The site on ImmR, an HTH-type transcriptional regulator from Ruminiclostridium, posed a mixed chemical problem: greasy helical side chains lay among polar ones, beside a C-terminal loop that interspersed hydrophobic and positively charged residues. The binder was a nanobody, edited by a script, and both chains were numbered sequentially. All structures and effects on binding were computed, making them plausible estimates rather than measurements.

Target sequence: MNIGENLKYLRIQRNMTQKEIAKILGVATNTYTQYETNYRQPDIGTLVKLADYYMISLDILVGRMKFTA

Starting nanobody: EVQLVESGGGLVQAGDSLRLSCTASGRTSDILIVAWFRQAPGKEREFVSVILLVLGKTDYADSVRGRFSISADSAKNTVYLQMNSLKPEDTAVYYCAVILRSSGTVVVSPSTMDHWGQGTQVTVSS

This is the structural model for those sequences.
Amino acid sequence: MNIGENLKYLRIQRNMTQKEIAKILGVATNTYTQYETNYRQPDIGTLVKLADYYMISLDILVGRMKFTA
Amino acid sequence: EVQLVESGGGLVQAGDSLRLSCTASGRTSDILIVAWFRQAPGKEREFVSVILLVLGKTDYADSVRGRFSISADSAKNTVYLQMNSLKPEDTAVYYCAVILRSSGTVVVSPSTMDHWGQGTQVTVSS
């Protein structure tokens, strides 16, 4: 699973800075940057905030899905 | 309710290109996944390509990878299938289908899709 790339994609599509998302999450900007680079994994509470903010399920957010033919 | 209309099919020669369109109407904000399937005479409906709209992630059947490209234009509620280097074996009825956010699944198969279009014929002559 590659949560950091998903987070970056979602943020950029909404023309938001890392600072703006970090403020929504209540974390330091550097902490959020570490989420996007996969250096740090968000805790469950932070994942729920992100899923709620972007209005998607946790499964989609963390990449727990597979396209199968 | 979501309605899907495919267009862009036709008769072309091997090596030609076609672009199919799938235009959605109704409650389009619920659409999570758009997929293309195709059904050749005497065969089962098979997966061609998929896009996960919220993340822009795409995938392709091996038989079309490198030749077909899926994309979306959210302003037009339309998903495209660009088909390049067409071969006679690409001849089929092409269907677009969707999975809604409410479905609870991201598995793409003929049995998991929530809504289907009526299909558009693509015929590739040698």

Each round was compared with the baseline, the best design so far. Round 1 applied V50I/V54W/L55S to CDR2, where Val50 had touched target Phe67, Val54 target Ile56, and Leu55 target Asn6, Leu10 and Ile60. The result was a predicted loss. No reliable pose emerged; serine may have covered too little, or tryptophan crowded the helices.

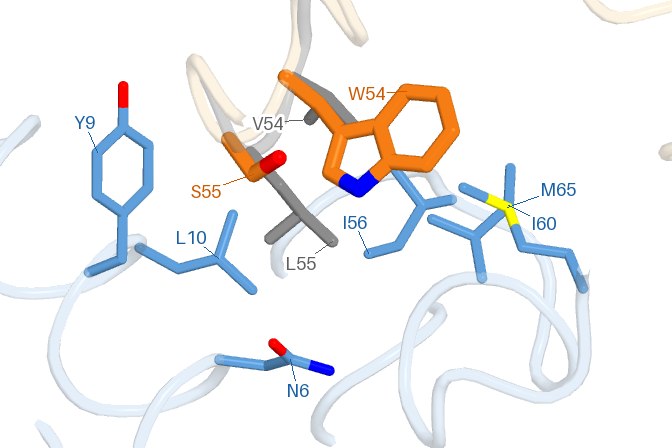
V54W/L55S overlaid on the earlier pose, with old side chains gray, new ones orange, and target residues including Leu10, Ile56 and Ile60 blue. These views use one predicted model apiece and draw its polar contacts as dashes; some don't hold up in repeat predictions, and the text doesn't count them.

In round 2, G56Q/T58G replaced a glycine that grazed target Tyr9 and a threonine without a steady partner. A predicted gain made this the baseline. Gln56 rested against Tyr9, plausibly adding buried surface, while Gly58 remained unengaged. Elsewhere, binder Val50 reached target Met65, Thr105 engaged target Asp59 and Lys66, and Val54 left target Ile56.

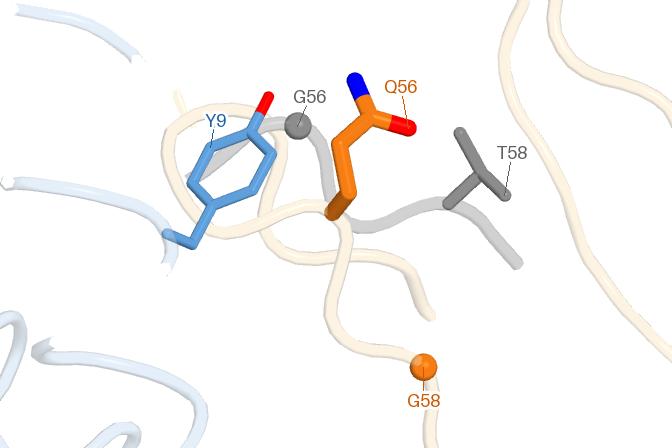
G56Q/T58G with target Tyr9.

Round 3 tested V54I/D59G. Binder Val54 had skimmed target Tyr9, Leu10 and Ile60, and binder Asp59 had leaned on target Phe67. A predicted loss followed. The complex could not be modelled confidently, leaving the responsible swap unclear.

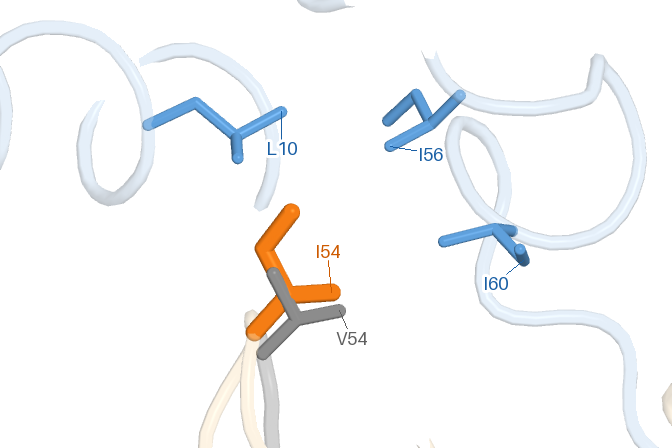
V54I with target Leu10, Ile56 and Ile60.

I33Y/L55T, in round 4, altered a CDR1 isoleucine that brushed target Met65 and the leucine lying against target Asn6 and Leu10. The predicted loss was large. No dependable pose remained; short, polar threonine may have replaced leucine poorly, though neither swap was isolated.

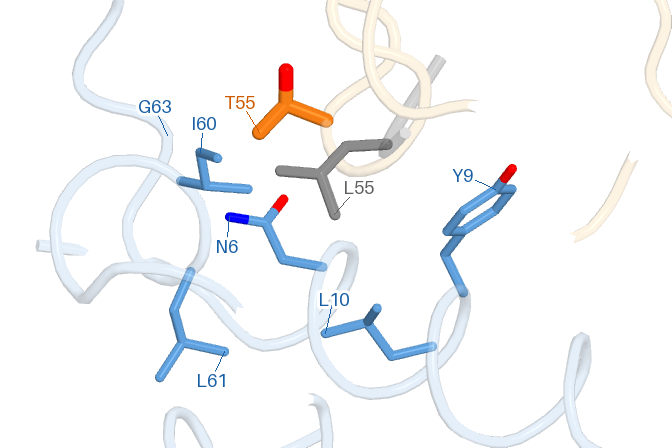
L55T with target Asn6, Tyr9 and Leu10.

Round 5 combined V54Y/V106R/S109E. Val54 had only grazed the helices, whereas in CDR3, Val106 had contacted target Met65 and hydrogen-bonded to target Lys66, backbone to backbone, and Ser109 had touched target Thr68. This brought a large predicted loss. Placement was uncertain, but arginine near target Arg64 and Lys66 could have been repelled.

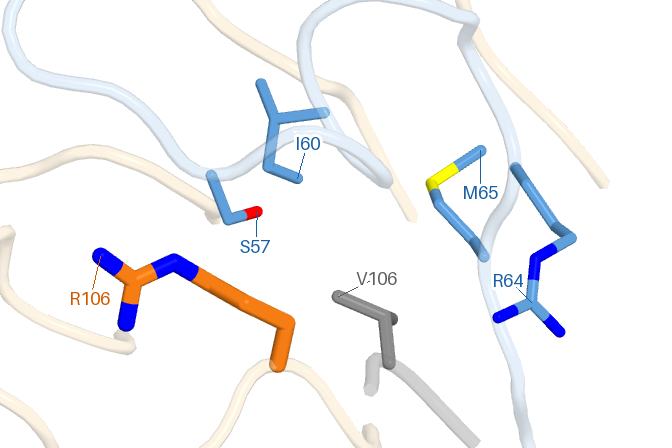
V106R with target Ile60, Arg64 and Met65.

Round 6 introduced L52F/T105A/V106L. Binder Leu52 had covered target Ile60 and Met65, Thr105 had hydrogen-bonded to target Asp59 and touched Lys66, and Val106 had adjoined target Met65 and Lys66. A large predicted loss resulted, without a convincing pose. The bulkier side chains may have fitted badly, and alanine lacked threonine's hydroxyl.

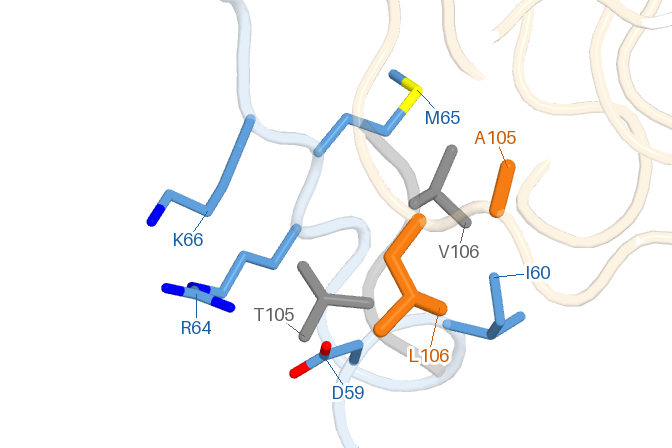
V106L/T105A overlaid on the earlier pose, with target Asp59, Met65 and Lys66.

In round 7, K57H/V107E replaced a lysine hydrogen-bonded to target Asn6 and a valine at the fringe of target Lys66 and Thr68. The pair gave a predicted loss. The geometry was unresolved, though histidine perhaps lacked lysine's reach.

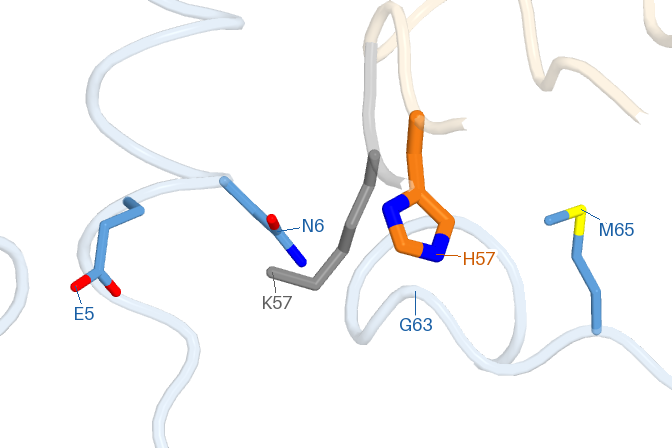
K57H with target Glu5, Asn6 and Met65.

Q56G/V106G, in round 8, removed the side chains resting on target Tyr9 and Met65, respectively. The outcome was a predicted loss, with no trustworthy pose. Glycines presumably buried less surface and loosened both binder loops.

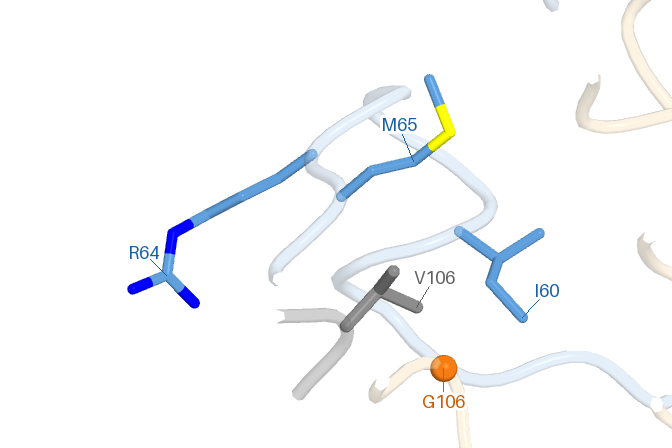
V106G with target Ile60, Arg64 and Met65.

Round 9 tried Q56G/K57R/V106T, changing the partners of target Tyr9, Asn6 and the Met65–Lys66 stretch. It registered a predicted loss. Arg57 kept the Asn6 hydrogen bond, but Gly56 scarcely reached Tyr9, and Thr106 met target Ile60 instead of pairing with the Lys66 backbone. Binder Thr105 and Ser109 also lost their contacts, suggesting that CDR3 had slipped, although Val54 regained target Ile56.

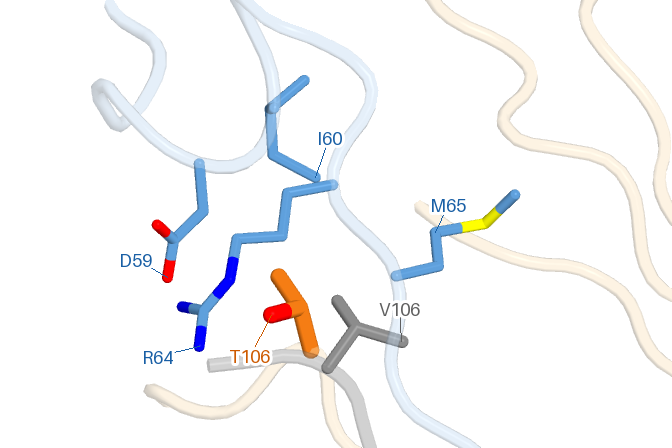
V106T with target Ile60, Arg64 and Met65.

In round 10, L52M/V54L changed the leucine over target Ile60 and Met65 and the valine skimming the helices. A predicted loss ensued, and the binder could not be placed reliably. Both swaps preserved hydrophobicity, so shape probably mattered.

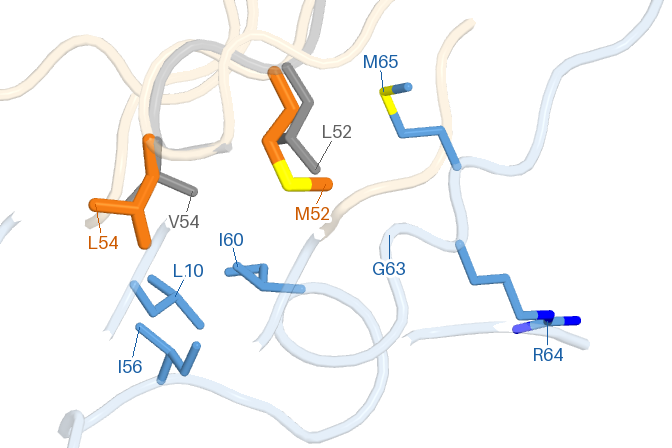
L52M/V54L with target Leu10, Ile60 and Met65.

Round 11 made L55P/V106E, where Leu55 had met target Asn6 and Leu10 and Val106 had met target Met65 and Lys66. The variant suffered a large predicted loss. No firm pose was found; proline may have distorted CDR2, and glutamate brought charge to a nonpolar contact.

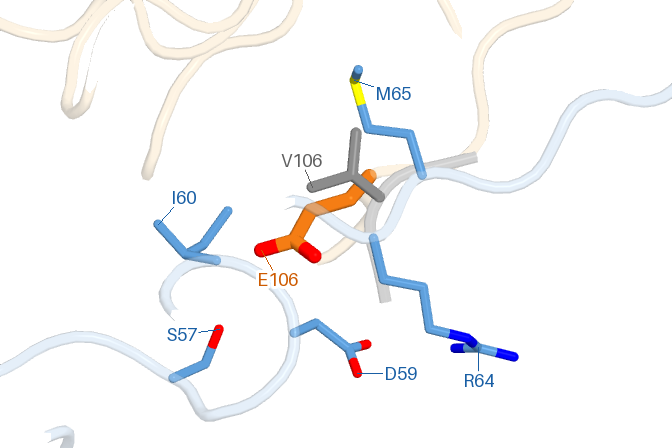
V106E overlaid on the earlier pose, with target Asp59, Arg64 and Met65.

L52K/L55M/D59N followed in round 12. Binder Leu52 had touched target Ile60 and Met65, Leu55 target Asn6 and Leu10, and Asp59 target Phe67. A large loss was predicted, with the arrangement uncertain. Burying lysine's charge against hydrophobic residues was one likely cost.

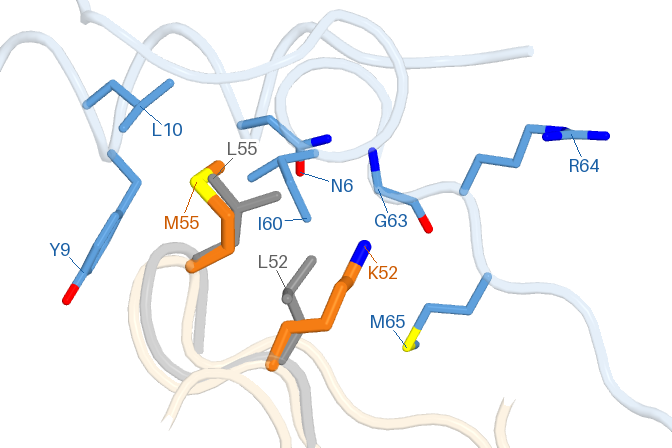
L52K/L55M overlaid on the earlier pose, with target Leu10, Ile60 and Met65.

Round 13 examined K57N/V108N. Lys57 had bonded to target Asn6, while Val108 had nestled against target Met65 and Phe67 and paired with the backbone of Lys66 and Thr68. The swaps produced a large predicted loss and no credible pose. Asparagine was conceivably too short at 57 or too polar at 108.

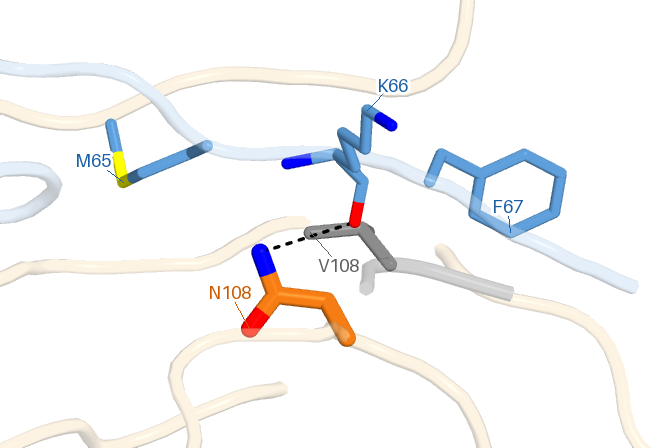
V108N with target Met65, Lys66 and Phe67.

In round 14, L55V/K57L changed the leucine on target Asn6 and Leu10 and the lysine bonded to Asn6. The predicted loss was steep. Contacts could not be assigned, but valine probably reached less far, and leucine's side chain could not hydrogen-bond.

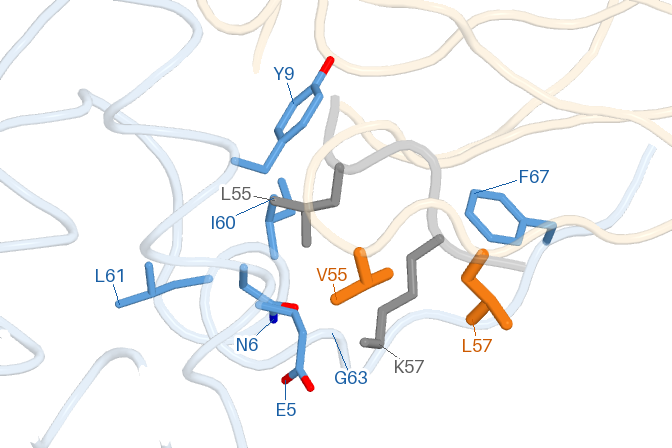
L55V/K57L with target Asn6, Tyr9 and Ile60.

Round 15 paired I33Y/V107Q, at positions that had lightly touched target Met65, and target Lys66 and Thr68, respectively. A large predicted gain established a new baseline. Tyr33 lay across target Ile60 and Met65 and hydrogen-bonded to the Arg64 backbone, while Gln107 settled against target Lys66. Binder Leu52, Val54 and Lys57 gained target Gly63, Ile60 and Met65, respectively; Thr105 disengaged, and Val106 left Met65. A ring tipped with a hydroxyl plausibly suited this greasy patch edged by backbone, which pointed to L55T as the liability in round 4.

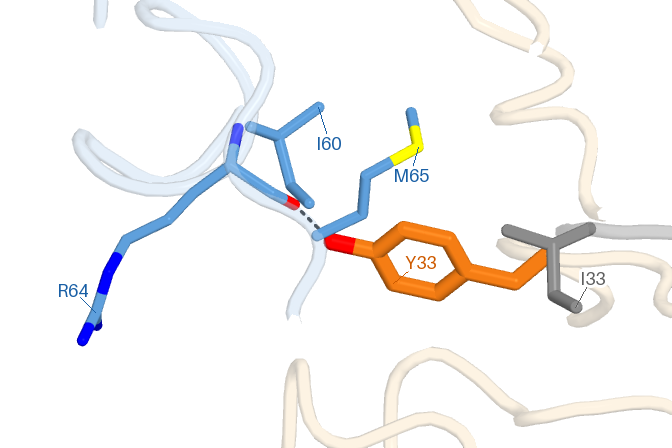
I33Y with target Ile60, Arg64 and Met65.

In round 16, D59Y/V108D replaced the binder aspartate on target Phe67 and the valine paired with the target's Lys66 backbone. A large predicted loss followed, without a reliable pose. A carboxylate beside Phe67 may have been costly to bury, or tyrosine too bulky.

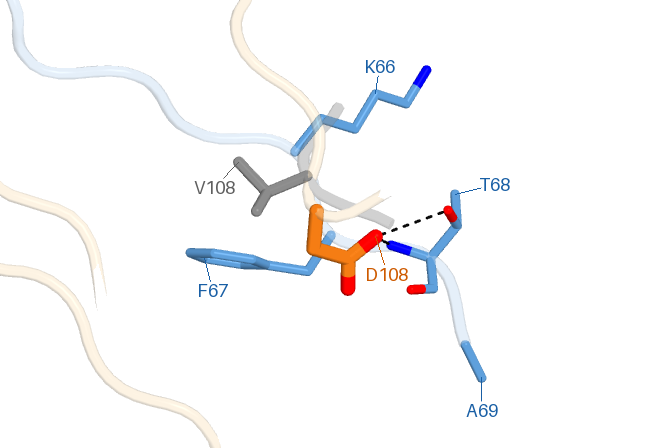
V108D with target Lys66, Phe67 and Thr68.

Round 17 applied D59G/V106I/S109D. Binder Asp59 had touched target Phe67, Val106 had lain against target Asp59, Arg64 and Lys66, and Ser109 had by then no steady partner. The swaps yielded a predicted gain and were kept. Ile106 retained valine's contacts, including the Lys66 backbone bond, Gly59 only grazed target Met65 and Phe67, and Asp109 stayed free. Binder Leu52 lost target Met65, and Val54 lost target Ile60. These contacts did not explain the gain.

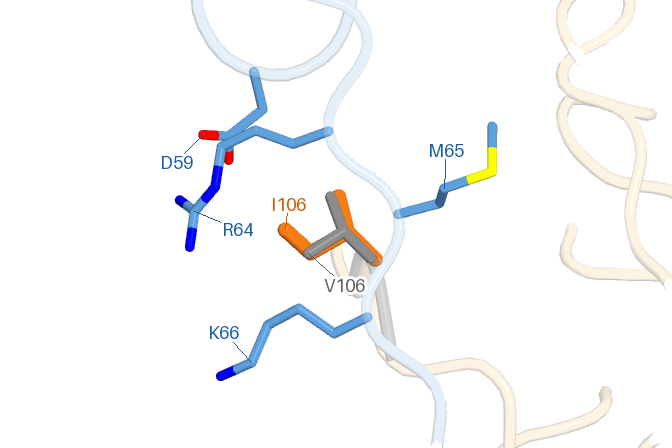
V106I with target Asp59, Arg64 and Lys66.

The best design came from round 17 and carried I33Y/G56Q/T58G/D59G/V106I/V107Q/S109D, with a confidently modelled interface and a large predicted gain over the start.

Final nanobody: EVQLVESGGGLVQAGDSLRLSCTASGRTSDILYVAWFRQAPGKEREFVSVILLVLQKGGYADSVRGRFSISADSAKNTVYLQMNSLKPEDTAVYYCAVILRSSGTIQVDPSTMDHWGQGTQVTVSS

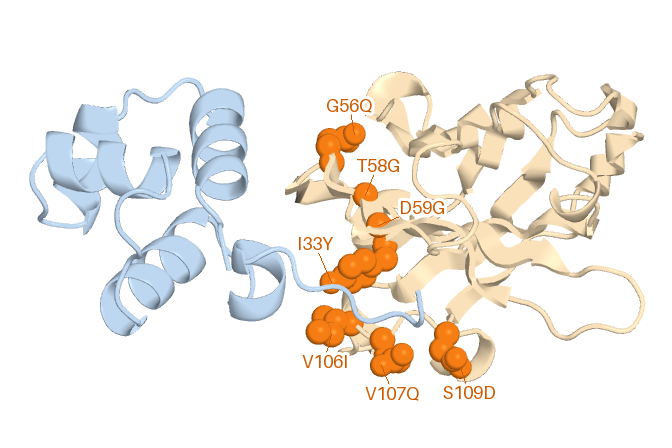
The whole final complex, with the target pale blue, the binder pale orange, and side chains differing from the start as orange spheres.

Overall, the predictions favored hydrophobic cover of target Ile60 by binder Leu32, Tyr33 and Leu52, with Tyr33 also bonding to the target backbone. Binder Leu55 served target Asn6 and Leu10, Gln56 served Tyr9, and the long Lys57 reached Met65, while binder Phe47 and Val50 met target Phe67. In CDR3, they favored nonpolar, β-branched residues at 106 and 108, whose backbones paired with target Lys66.

Because swaps always came in groups, the liabilities were inferred. Every replacement of binder Leu52, Val54, Leu55 or Lys57 accompanied a predicted loss, even when conservative. The predictions likewise argued against glycine at 56, against charge, glycine, threonine or leucine at 106, and against polar side chains at 108.